The target was a CFEM domain-containing protein.

Target sequence: MKLTTLLAVTLATLAASQTINDVPKCAIPCLDDAIKSKTSCDVKDYKCVCKKENFRKVQGAATACVVQKCGSDVALQQVLPATRKLCAAQ

Starting minibinder: GKPSEKTALIAAIIDLIFRLFFLDDDDDDDEDDLNKLTKLVKGFSDDEVAAMFKFFEHVEDDFLEENDLEDADDMNPDEKAKLYLRIKSKIL

None of these binders was made or assayed, so every structure and binding effect described here is a prediction.

The first mutant swapped D to A at position 15 and D to N at position 71. Computed binding stayed level, and the starting sequence remained the working design. Binder position 15, in helix 1, had no steady contact either way. In the loop, D71 had sat near the like charge of target E53, whereas neutral N71 rested against that residue and hydrogen-bonded to its backbone.

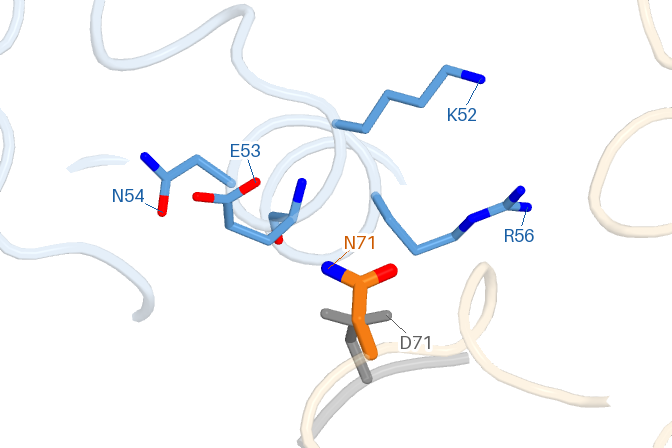
D to N at binder position 71, with the old side chain gray, the new one orange, and target K52, E53, N54 and R56 blue. These views use one predicted model apiece and draw its polar contacts as dashes; the text goes by what most predictions agree on, which may be fewer bonds.

Swapping K to Y at position 54 and D to Q at position 73 left predicted affinity about the same. In helix 3, binder Y54 only grazed target A64, where the lysine had rested. In the loop, Q73 still lay against target K52 and R56 but lacked the aspartate's salt bridges, suggesting that this charge was dispensable here.

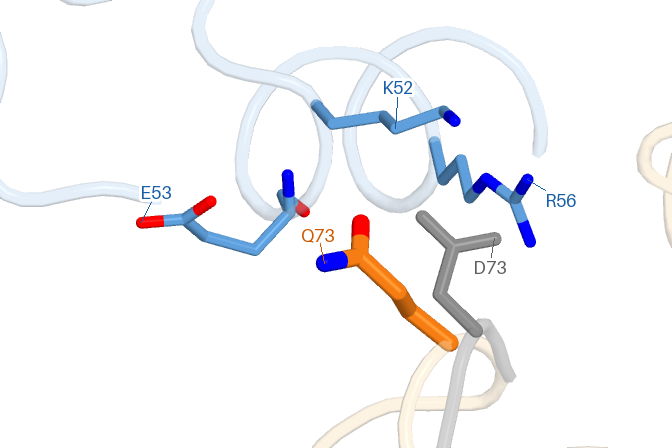
D to Q at binder position 73, with target K52, E53 and R56.

With D to S at position 24 and E to P at position 57, the modelled interface neither improved nor deteriorated. Binder loop position 24 remained peripheral. In helix 3, P57 stayed against target G60 but lost the contact with A61 and the salt bridge to K38, while binder F21 left target L80. Proline usually strains a helix, yet no net cost appeared.

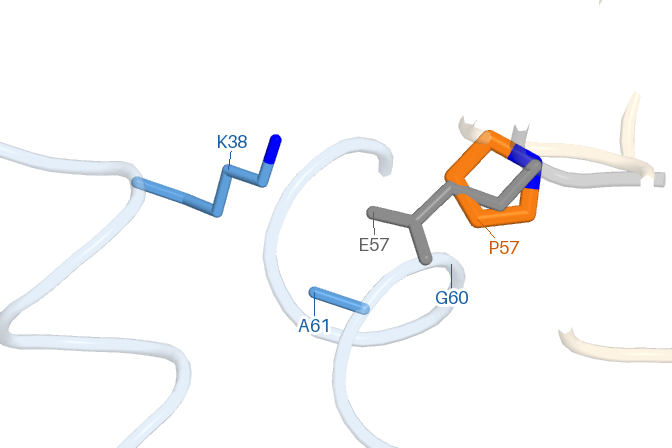
E to P at binder position 57, with target K38, G60 and A61.

The next mutant, D to N at position 46 and F to L at position 53, was a far poorer predicted binder. Both sites lay in helix 3. Binder N46 preserved the aspartate's contacts with target G71 and S72. F53 had covered target T63, A64 and V67, but L53 reached only T63, and binder A50 lost V67 too. The smaller side chain at 53 was therefore the likelier cause.

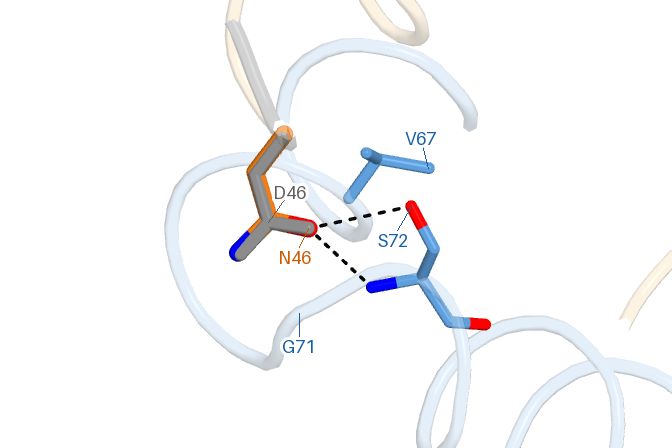
D to N at binder position 46, with target V67, G71 and S72.

Computed binding went down sharply with A to L at position 50 and E to V at position 57. The complex could not be placed reliably, so the new contacts were unknown. Binder A50 had nestled against target A64, V67 and Q68. Since position 57 had tolerated even proline, crowding by leucine at 50 seemed a plausible explanation.

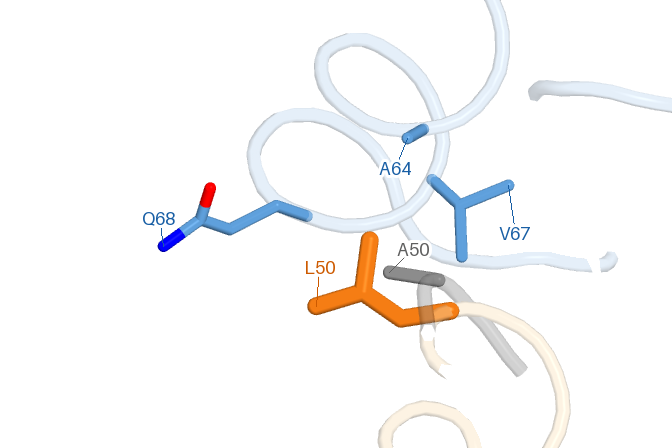
A to L at binder position 50, with target A64, V67 and Q68.

Swapping L to T at position 34 and F to V at position 53 was predicted to destabilize the complex greatly. In helix 2, binder T34 met target L76, giving up the leucine's contact with P81 and backbone hydrogen bond to Q77. V53 kept target T63 and A64 but missed V67, and binder F21 lost target L80. Either swap could have contributed by shrinking the nonpolar contact surface.

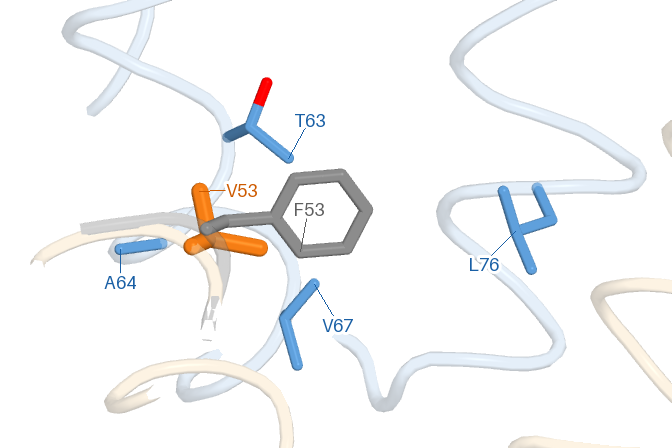
F to V at binder position 53, with target T63, A64, V67 and L76.

Predicted affinity held steady after E to H at position 57 and D to T at position 61. Both acidic residues in helix 3 had formed salt bridges with target K38. Binder H57 stayed against target G60 and A61 and added a hydrogen bond to the G60 backbone, while T61 found no lasting partner. Pairing with K38 appeared optional.

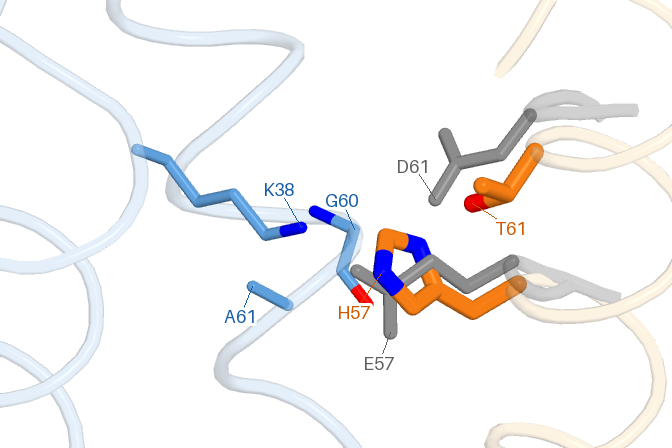
E to H at binder position 57 and D to T at position 61, with target K38, G60 and A61.

A mutant with K to I at position 54 and D to R at position 61 was a comparable predicted binder. Binder I54 lay against target A64, as the lysine had. R61 lost the salt bridge to target K38, while binder A72 gained contact with target R56. Even reversing the charge at 61 seemed tolerable.

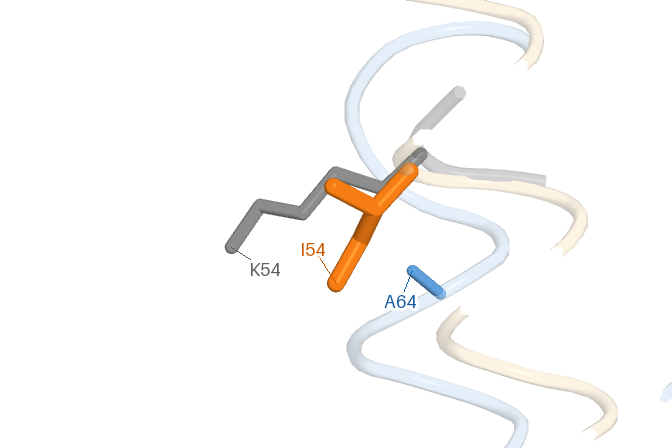
K to I at binder position 54, with target A64.

The modelled interface improved with F to N at position 21 and D to E at position 30, and this mutant became the working design. In helix 1, binder F21 had lain against target Q59 and L80 and made a backbone hydrogen bond to R56, whereas N21 only brushed R56 and Q59. In helix 2, the longer E30 kept the salt bridge to target R84 and also lay against that residue. This closer fit may have helped, but neither swap was tried alone.

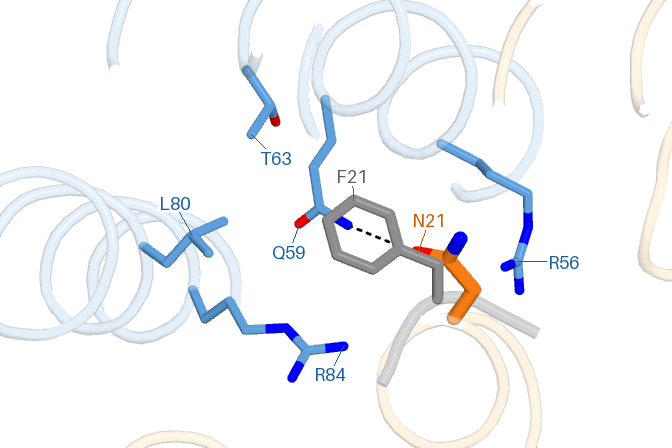
F to N at binder position 21, with target R56, Q59, T63, L80 and R84.

Swapping F to V at position 22 and L to I at position 34 made little difference to computed binding, and neither was kept. Binder V22, in helix 1, lost the ring's contact with target R56. I34 traded target Q77 and P81 for nonpolar L76 and L80. Elsewhere, binder E70 paired with target K57 and binder D73 settled against target R56, perhaps offsetting the losses.

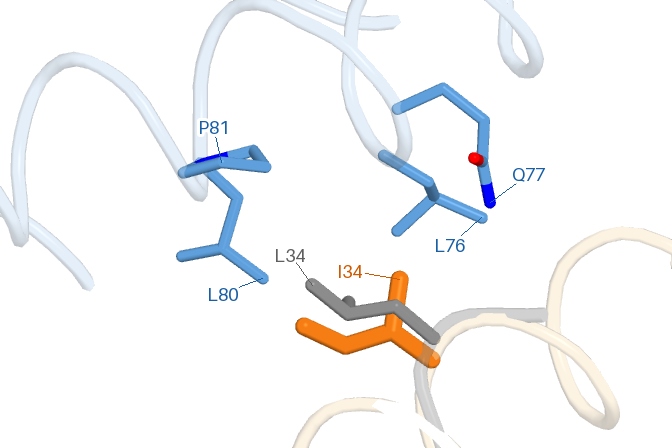
L to I at binder position 34, with target L76, Q77, L80 and P81.

Predicted affinity fell steeply with V to T at position 49 and D to Y at position 73. No trustworthy binding arrangement emerged. Binder V49, in helix 3, had touched target V67, and binder D73 had lain against target K52 and paired with R56. A hydroxyl on a nonpolar patch or a bulky ring in the loop could each have been responsible.

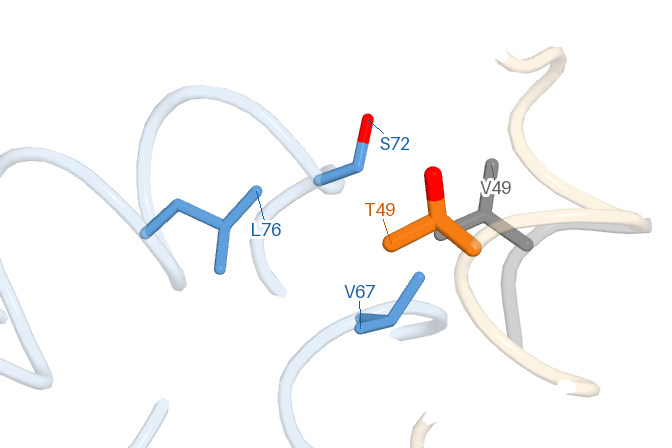
V to T at binder position 49, with target V67, S72 and L76.

The combination of D to G at position 15 and D to N at position 71 was predicted to stabilize the complex, and it became the working design. Binder position 15 again made no steady contact. D71 had only skimmed target K52, E53 and R56, whereas N71 hydrogen-bonded to the K52 backbone. That bond may have helped, but N71 had brought no gain alongside A15 in the starting design, so the glycine or the earlier swaps may also have mattered.

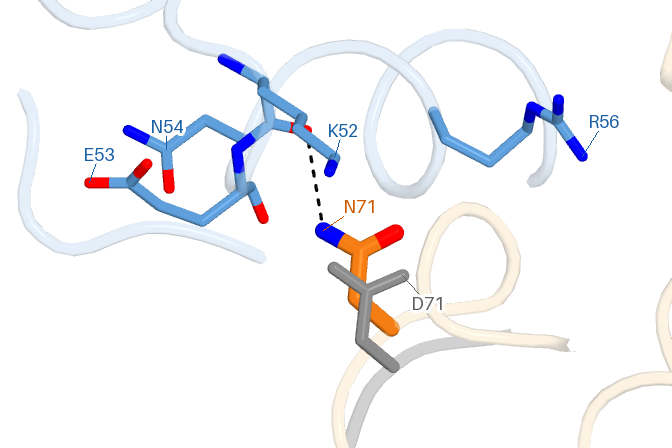
D to N at binder position 71, with target K52, E53, N54 and R56.

With K to E at position 39 and D to K at position 47, computed binding was essentially unchanged. Binder position 39, in helix 2, had no stable partner with either charge. In helix 3, K47 lost the aspartate's hydrogen bond to target Q68 at no evident cost.

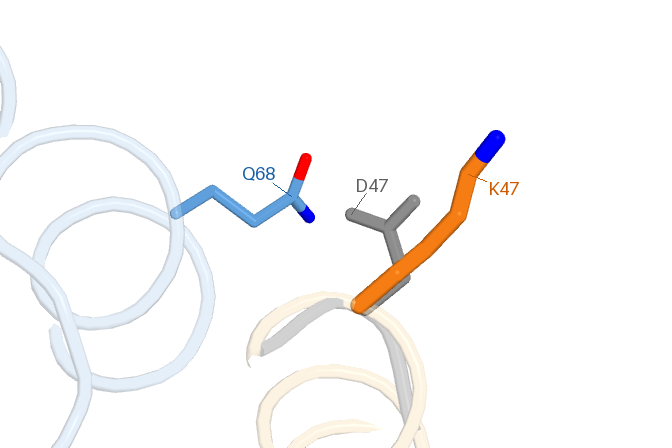
D to K at binder position 47, with target Q68.

Swapping D to S at position 47 and N to T at position 76 gave an equivalent predicted binder. Binder S47 hydrogen-bonded to target Q68 through both side chain and backbone, while loop position 76 stayed out of steady contact. Neither removing nor reinforcing the Q68 link seemed to count for much.

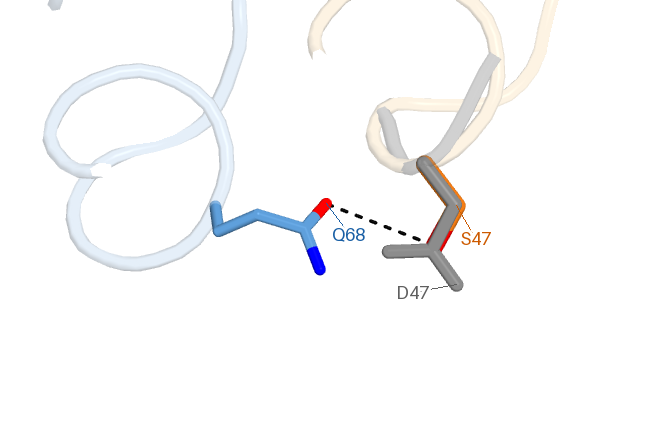
D to S at binder position 47, with target Q68.

The modelled interface fared about the same with D to E at position 61 and E to Q at position 79. Binder E61 retained the salt bridge to target K38, although binder E57 lost its own. Position 79, in the binder's helix 4, had no regular contact before or after.

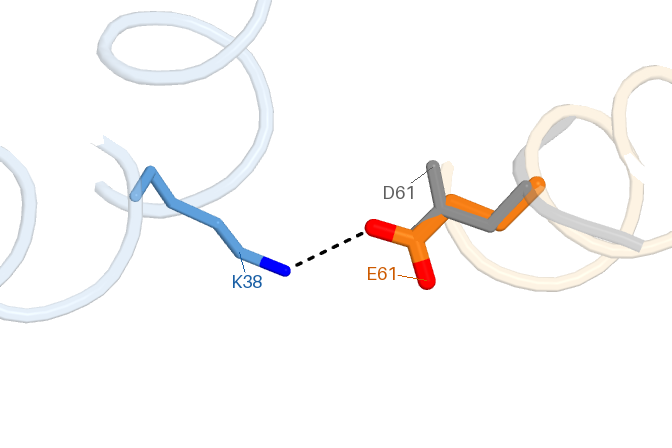
D to E at binder position 61, with target K38.

Computed binding went down with D to E at position 46 and D to S at position 73. Binder E46 still touched target G71 but lost the hydrogen bonds to the side chain and backbone of S72, perhaps because it was too long. S73 gave up its hold on target K52 and R56, only grazing E53 and R56, and binder F53 lost target L76. Glutamine had been tolerated at 73, which cast some suspicion on position 46.

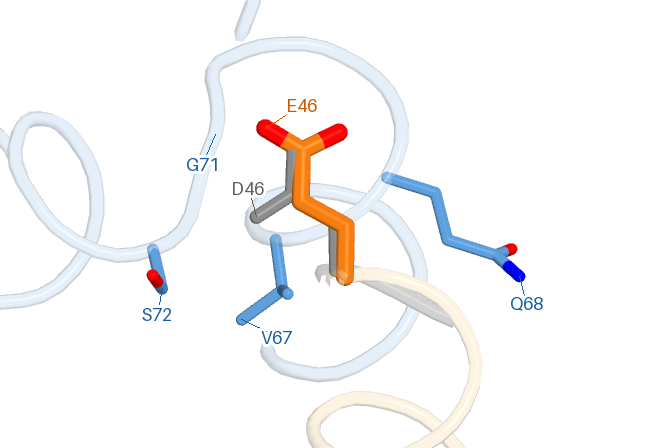
D to E at binder position 46, with target V67, Q68, G71 and S72.

The modelled interface deteriorated markedly with E to D at position 60 and D to L at position 74. Binder E60, in helix 3, had only brushed target R56, and D60 made no steady contact. In the loop, L74 lost the salt bridge to target K52. The binder also shifted: its L34, V41 and D46 gained target L80, L76 and V67, respectively, but D46 lost G71 and the S72 backbone, and F53 lost V67. The missing salt bridge may have let it slide.

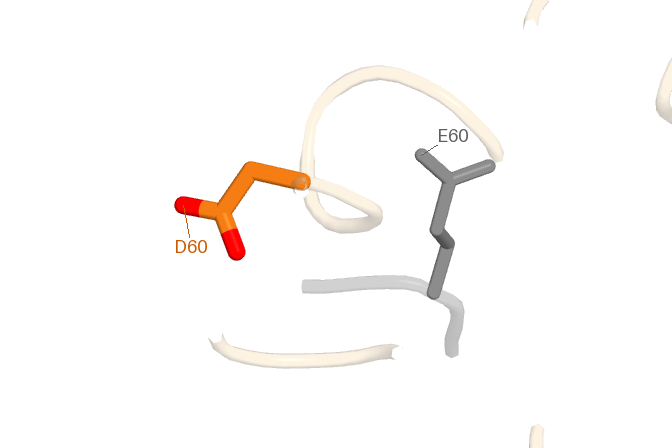
E to D at binder position 60, with the old binder laid onto the new pose and no target residue close enough to draw.

Swapping F to V at position 53 and D to E at position 74 produced a much poorer predicted binder. Binder V53 kept target T63 and A64 but lost V67 and L76. Despite retaining the charge, E74 did not pair with target K52. Binder T38 and D73 gained contact with target D73 and R56, respectively, while binder F22, D47 and E57 lost their links to target R56, Q68 and K38. Both swaps repeated losses seen in earlier poor mutants, so neither could be singled out.

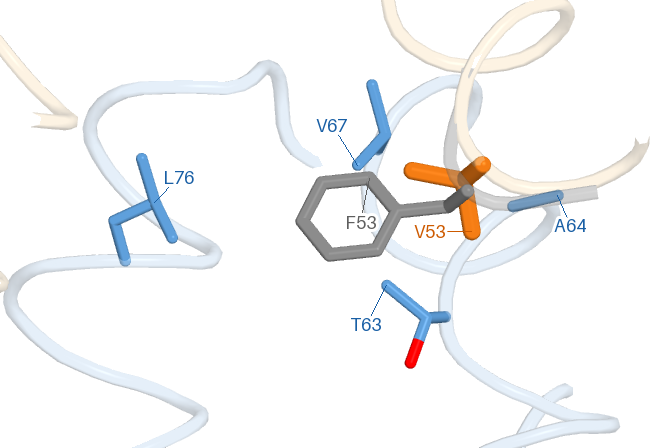
F to V at binder position 53, with target T63, A64, V67 and L76.

The best design was a better predicted binder than the start and had a confidently modelled interface. It carried D to G at position 15, F to N at position 21, D to E at position 30 and D to N at position 71. In this complex, binder N21 hydrogen-bonded to target Q59 and, through its backbone, to R56.

Final sequence: GKPSEKTALIAAIIGLIFRLNFLDDDDDDEEDDLNKLTKLVKGFSDDEVAAMFKFFEHVEDDFLEENDLENADDMNPDEKAKLYLRIKSKIL

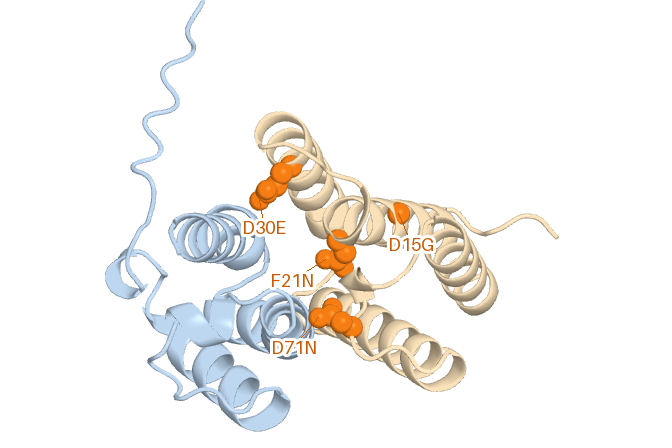
The whole final complex, with the target pale blue, the binder pale orange and the side chains that differ from the start as orange spheres.

Although the swaps always came in pairs, the predictions favored a close nonpolar fit between binder helix 3 and the target surface formed by T63, A64, V67 and L76. That meant a large aromatic residue at binder position 53, a small one at 50 and a nonpolar one at 49. A short hydrogen-bonding aspartate at 46 suited target S72. In helix 2, leucine or isoleucine at 34 met the target's nonpolar patch around L76, and glutamate at 30 reached target R84. In the loop, the favored design offered N71 and D74 to target K52, and D73 to target R56. Binder positions 47, 54, 57 and 61 were more permissive.

The swaps to avoid were those that accompanied predicted losses: shrinking binder F53, enlarging A50, lengthening D46, replacing D74, putting threonine at 34 or 49, or putting tyrosine or serine at 73.